User: My target is the protein component of ribonuclease P from Eubacteriales, part of the enzyme that trims precursor tRNAs.

Target sequence: MKPVTLKLNKEYKRAYYRGSYKAGPLLVTYMVKNNRRMIRYGITTGKKIGNAVKRNRSRRIIRAAFRQFLDDFSFSDFPEGLDFVFVAREKTPEAKSTDLYKAMRYQVSHLLSKQK

Starting minibinder, 77 residues: HEEEEESNDENVFPLFEAMTDNELIKILFEVGLSEDEAELVLYYFNAGDVKRMKEVIGEEKFRRAVDKVMDKIEFDD

Predicted structure:
Amino acid sequence: MKPVTLKLNKEYKRAYYRGSYKAGPLLVTYMVKNNRRMIRYGITTGKKIGNAVKRNRSRRIIRAAFRQFLDDFSFSDFPEGLDFVFVAREKTPEAKSTDLYKAMRYQVSHLLSKQK
Amino acid sequence: HEEEEESNDENVFPLFEAMTDNELIKILFEVGLSEDEAELVLYYFNAGDVKRMKEVIGEEKFRRAVDKVMDKIEFDD
Repeated sequence: MKPVTLKLNKEYKRAYYRGSYKAGPLLVTYMVKNNRRMIRYGITTGKKIGNAVKRNRSRRIIRAAFRQFLDDFSFSDFPEGLDFVFVAREKTPEAKSTDLYKAMRYQVSHLLSKQK
Repeated sequence: HEEEEESNDENVFPLFEAMTDNELIKILFEVGLSEDEAELVLYYFNAGDVKRMKEVIGEEKFRRAVDKVMDKIEFDD
């Protein structure tokens, strides 16, 4: 499944206000149902992470982690569709890609386990 | 037993953590807080006390502050 990216500020706001989240030192993951029968995602960075190089690295490793997660995980139990927003943390740009993937996998699995 | 529906003003706290202290202070002034109020908000924010932070700001100004935070954070494609 190839993920579609969120395009609009209101889509991010919806995830923040209507979704649920799980936070950790490397990543915050928001999740909300979208009723579009697809998986979409967005990435948020702020200046506390550091300069543009660190923010760009954070986006790259989050993007890679999510693509790997989609290769490893089936969303067939969630056919209505889901939006994710991943918020980079101060330590994200220095994280090993494997540690970021593990954090993402844990956080997404946690959020999914709370769904009915 | 409550809150399935949400209310999720507290959900936005991690977004405030993405701001520098200077950015946050500027936003608090832009939504109308005095210096004393902004200092108190920073105290509660640094303590992790989202509820008291929101109480000092007030609901309407908090929503405006969140909008300003979202305008400053970088959204990816």

What is the site like?

Reply: It spans helices rich in tyrosine, lysine and arginine, strands bearing hydrophobic residues, and nearby loops. All structures and binding outcomes here are computed predictions, not laboratory measurements.

User: The starting binder has no reliable pose, so the contacts of A18 in its first helix are unknown. Is the A18L variant worth pursuing for binding?

Reply: Yes, it is predicted to bind far better. L18 nestles against target T45, G46, I49 and V87, with backbone hydrogen bonds to K47 and K48. The larger side chain probably anchors the binder by filling a hydrophobic hollow. This design becomes the parent sequence.

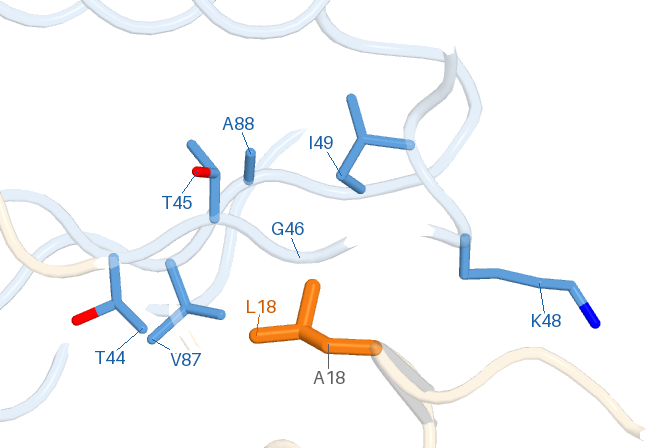
A18L near target T45, G46, I49 and V87, with the old side chain gray, the new one orange and target residues blue. Each close-up shows one of several predicted models, with close polar atoms joined by dashes; the text follows the consensus of the predictions, so the two can differ.

User: Binder loop residue N8 grazes target Y17. How would N8Q change the interaction?

Reply: It likely wouldn't change predicted binding. Q8 only brushes target Y17 and R18, apparently too lightly to matter. The parent sequence stays.

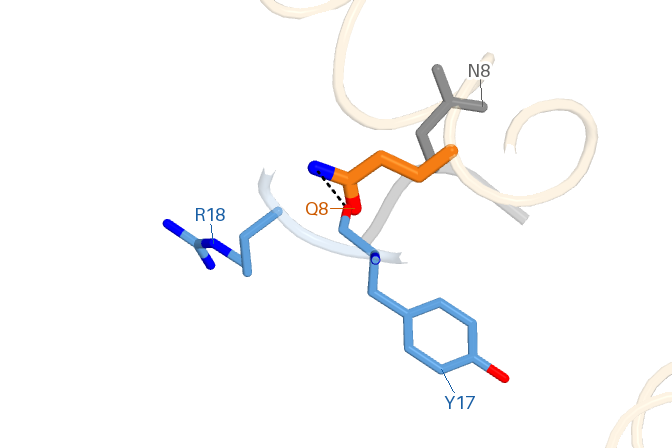
N8Q beside target Y17 and R18.

User: Binder loop residue E74 hydrogen-bonds to target T45 and forms salt bridges with R55 and R59. Does E74K raise, lower or preserve binding?

Reply: It lowers predicted binding sharply. K74 keeps the backbone bond to target T45 but loses the salt bridges and puts a positive charge near R55, probably causing repulsion. A new bridge from binder E23 to target K47 does not compensate, and E74 stays.

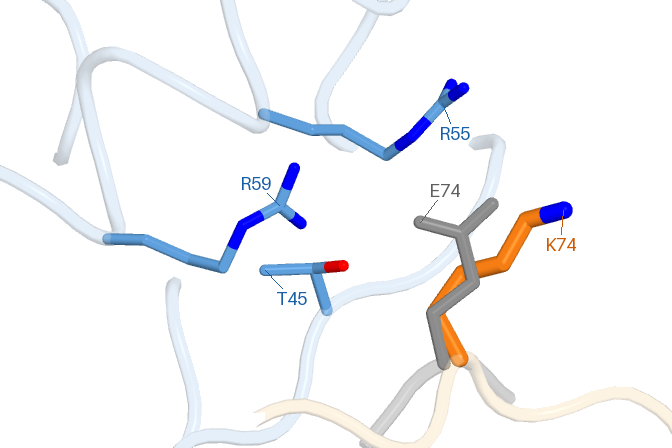
E74K with target T45, R55 and R59.

User: In the binder's first helix, N11 hydrogen-bonds to the backbone of target Y16 and G19, rests on Y21, and bonds to Y30 through its own backbone. Binder loop residue F75 lies against target N9 and Y12. Would N11A/F75H bind better or worse than the parent sequence?

Reply: Better, by prediction, and both mutations carry forward. A11 retains the target Y21 and Y30 contacts. H75 touches target N9, Y12, Y16 and T44, hydrogen-bonding to N9 and Y16. A polar ring may suit these neighbors, but neither mutation is tested alone, so the credit cannot be assigned.

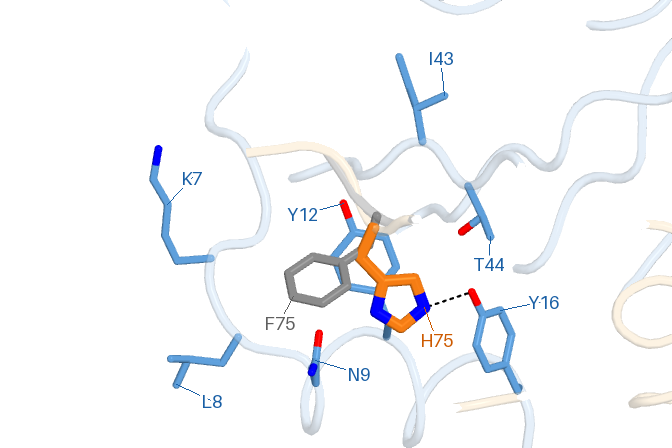
F75H among target N9, Y12, Y16 and T44.

User: E23, in the binder's second helix, leans on target K47. Does E23F make this a weaker binder?

Reply: Yes, much weaker in the prediction, so E23 stays. F23 finds no lasting contact, although binder V66 gains one with target Y17. An acid probably suits this lysine-rich edge better than an aromatic ring.

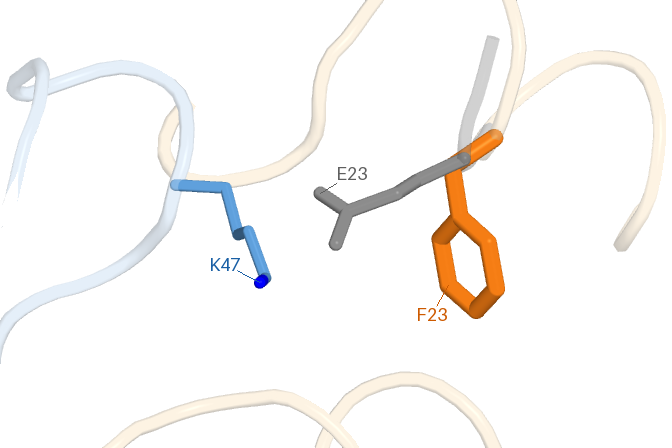
E23F near target K47.

User: Binder A11 contacts target Y21 and Y30, while binder E74 engages target T45, R55 and R59. After A11L/E74H, does the design bind more or less avidly?

Reply: Far less avidly, the prediction suggests, and both mutations are dropped. No reliable pose remains to inspect. Losing the acid is a plausible cause, though leucine's bulk may contribute.

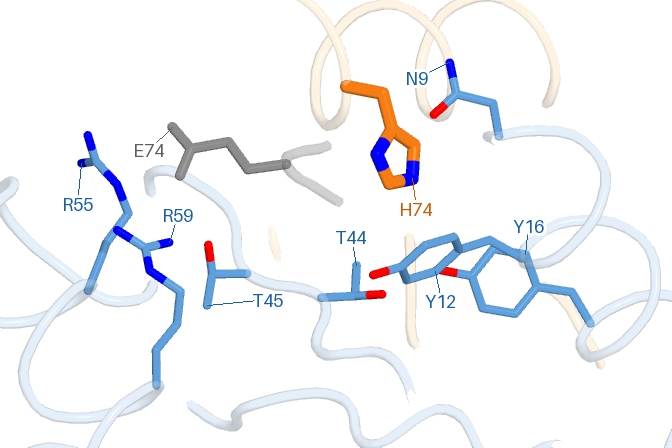
E74H laid onto the earlier design's pose, near target T45, R55 and R59.

User: E17, in the binder's first helix, forms a salt bridge with target R89. Is E17A worth pursuing?

Reply: Not for binding, which is predicted to be about the same. A17 loses the bridge and merely skims target K48, so that charge pair probably contributes little. The parent sequence keeps E17.

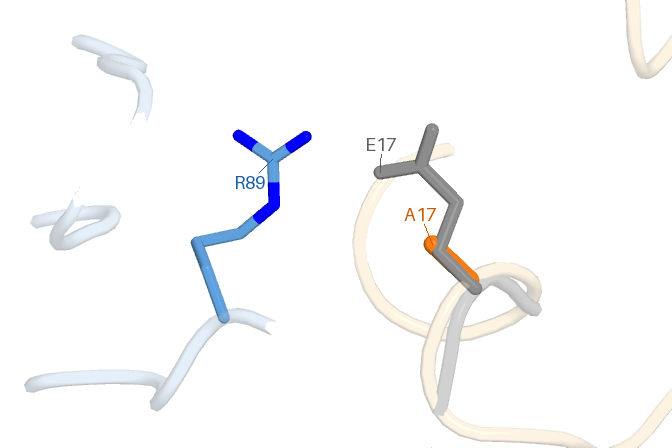
E17A beside target R89.

User: The binder's terminal D77 rests against target T5. How would D77Q change the interaction?

Reply: It is expected to strengthen it, and Q77 joins the parent sequence. Glutamine makes only glancing contact with target T5, L6 and K7, which does not explain the gain.

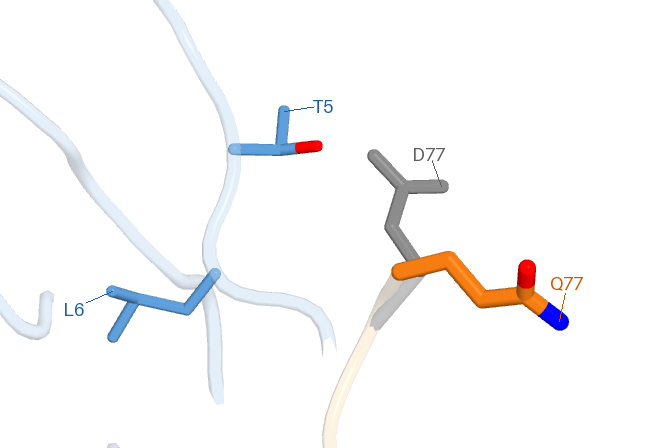
D77Q with target T5 and L6.

User: M70, in the binder's fifth helix, sits against target K13, Y16 and Y17. Indicate whether M70I raises, lowers or preserves binding.

Reply: It lowers predicted binding, so M70 stays. I70 touches the same residues. Binder L15 gains contact with target Y30 and binder D67 bonds to target Y17, while binder H75 loses its packing against target N9. Branched isoleucine may fit less comfortably than flexible methionine.

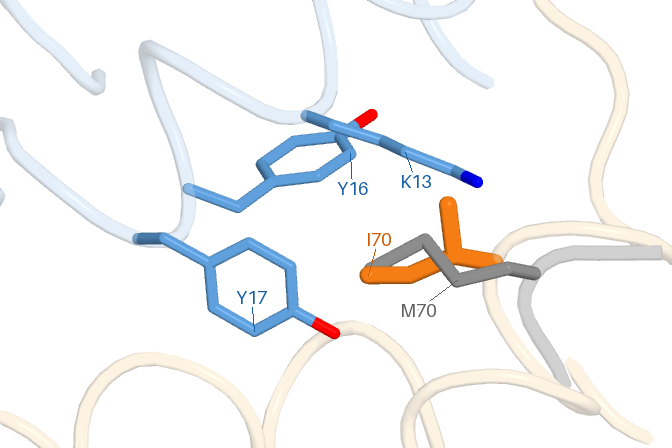
M70I against target K13, Y16 and Y17.

User: K26, in the binder's second helix, has no persistent target contact. Would K26E bind better or worse than the parent sequence?

Reply: Neither; predicted binding is about the same, and K26 stays. E26 also finds no partner, so the added negative charge is probably too remote to help.

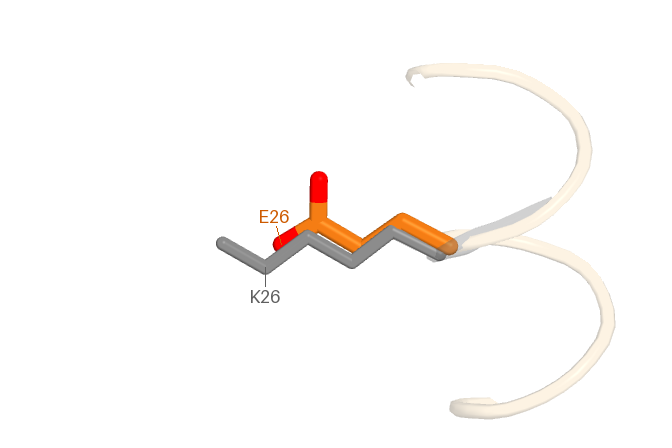
K26E, with no target residue close enough to draw.

User: Binder loop residue D76 bonds through its backbone to target Y12 and I43, touches I43 and R59, and forms a salt bridge with R63. Does D76E weaken the binder?

Reply: No, computed binding is essentially unchanged. E76 keeps the target I43 backbone bond and R59 contact but loses the rest, and binder H75 loses packing against target N9 and Y16. Binder Q77 now engages target T5, L6 and R63, perhaps offsetting those losses. D76 stays.

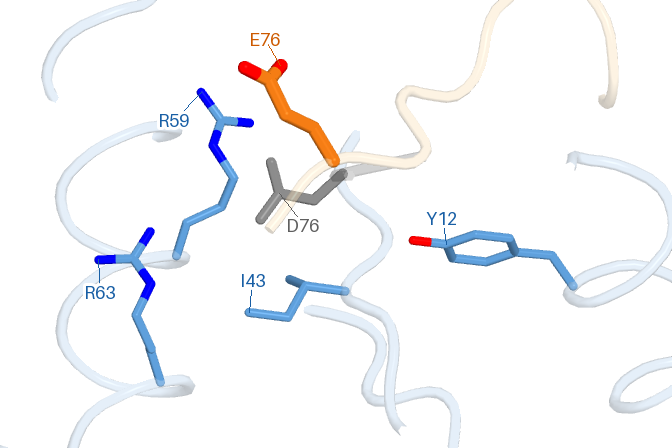
D76E with target Y12, I43, R59 and R63.

User: Binder E74 pairs with target R55 and R59 and bonds to T45. After E74R, is binding more or less avid?

Reply: Less avid, as modelled, so the mutation is dropped. The pose shifts and R74 lies against target N9 and Y12 instead. Some polar contacts form elsewhere, but binder H75 loses target N9 and binder I73 loses target Y16. The target's arginines probably repel the new charge.

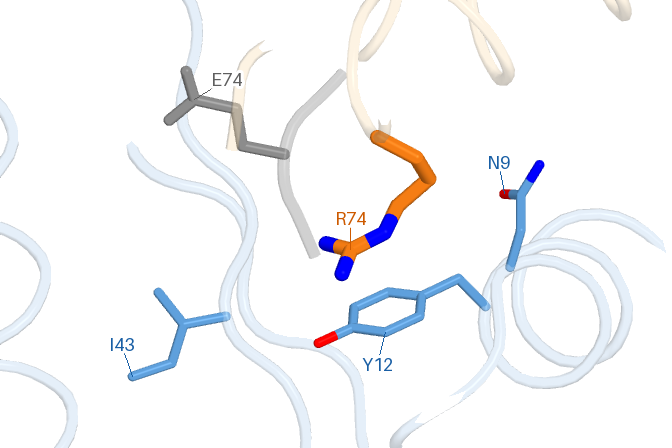
E74R near target N9, Y12 and I43, with the old binder laid onto the new pose.

User: E10, in the binder's first helix, bonds through its backbone to target Y21, and binder M70 meets target K13, Y16 and Y17. Is E10Q/M70I worth pursuing?

Reply: No, it is predicted to bind worse, and the parent sequence stands. Both positions keep their contacts. Again binder D67 bonds to target Y17, and binder H75 loses packing against target N9. M70I is unfavorable alone, so it may account for the decline.

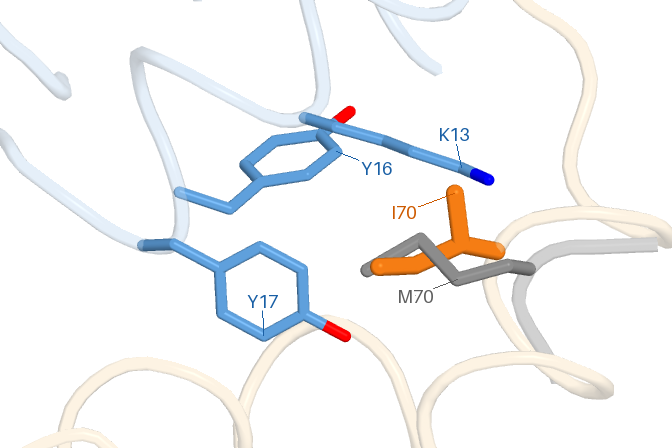
M70I beside target K13, Y16 and Y17.

User: Binder A11 meets target Y21 and Y30, and binder E74 holds target T45, R55 and R59. How would A11V/E74K change the interaction?

Reply: It is expected to weaken it greatly, so neither mutation is kept. V11 preserves alanine's contacts, whereas K74 retains only the backbone bond to target T45. The charge reversal is the likely cause, given its large effect alone.

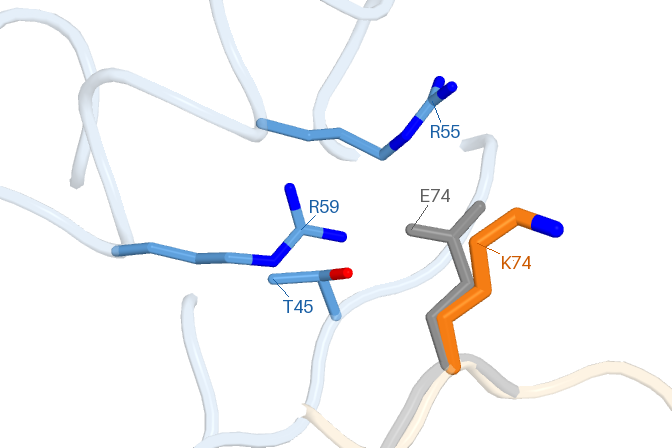
E74K near target T45, R55 and R59.

User: Binder L18 sits among target T45, G46, I49 and V87, with backbone bonds to K47 and K48. Does L18K raise, lower or preserve binding?

Reply: It lowers predicted binding drastically, leaving no dependable pose. Burying a charge in this largely hydrophobic hollow is probably too costly. L18 stays.

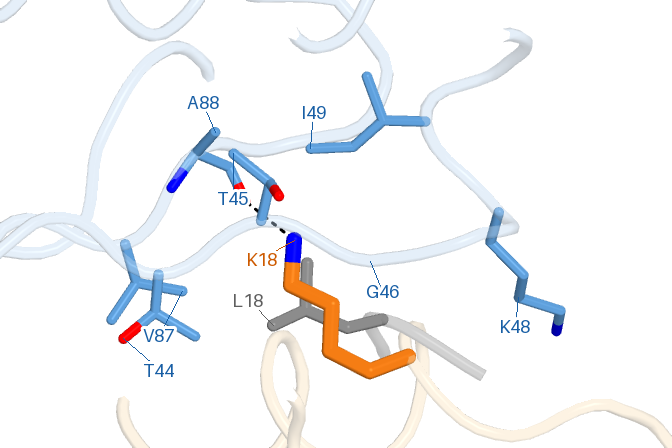
L18K with target T45, G46, I49 and V87.

User: Binder A11 touches target Y21 and bonds through its backbone to Y30. Would A11Y bind better or worse than the parent sequence?

Reply: Worse, by prediction, so A11 stays. Y11 keeps those contacts and adds target G19. The contacts do not explain the decline, though the ring may be too bulky here.

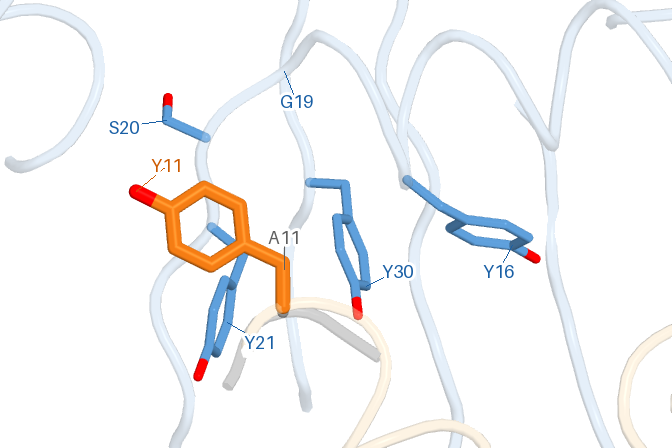
A11Y among target G19, Y21 and Y30.

User: Binder loop residue S7 has no stable target contact. Does S7E make this a weaker binder?

Reply: No, predicted binding is about the same, and S7 stays. E7 also lacks a partner, which may be why it matters little. Elsewhere, binder L15 gains contact with target V87, while binder E10 loses its bond to target Y21.

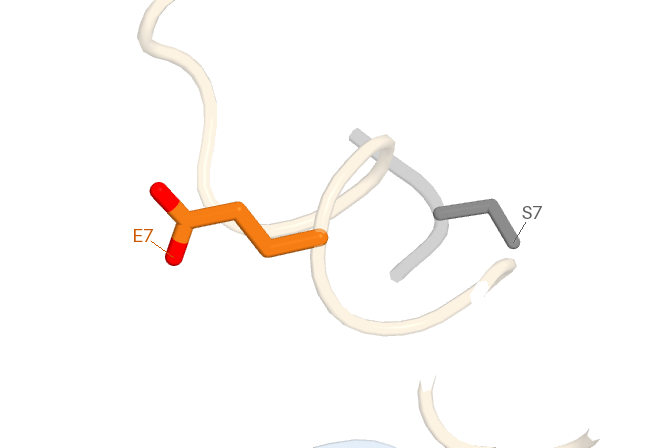
S7E, with the old binder laid onto the new pose and no target residue close enough to draw.

User: Which design is best overall?

Reply: N11A/A18L/F75H/D77Q, which has a confidently modelled interface and is predicted to bind far better than the start.

Final sequence: HEEEEESNDEAVFPLFELMTDNELIKILFEVGLSEDEAELVLYYFNAGDVKRMKEVIGEEKFRRAVDKVMDKIEHDQ

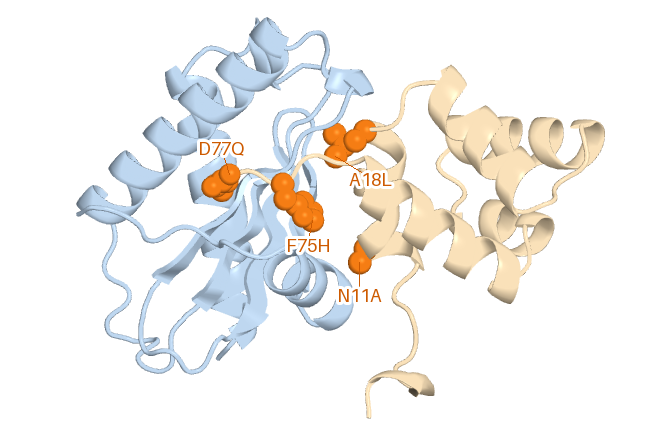
The whole final complex, with the target pale blue, the binder pale orange and side chains that differ from the start as orange spheres.

User: What does this target want from a binder?

Reply: The predictions favor a hydrophobic anchor, leucine, at binder position 18 against target I49 and V87, and glutamate at binder position 74 facing target R55 and R59. They also favor binder E23 beside target K47, and flexible binder M70 against target K13, Y16 and Y17. Backbone bonds from binder E74 and D76 tie the tail to target T45 and I43.

In the binder, small A11 and polar, aromatic H75 are favored as a pair, and neutral Q77 over aspartate. The mutations tried at 7, 8, 17, 26 and 76 make little predicted difference. The predictions argue against positive charge at 18 or 74, phenylalanine at 23, isoleucine at 70 and tyrosine at 11.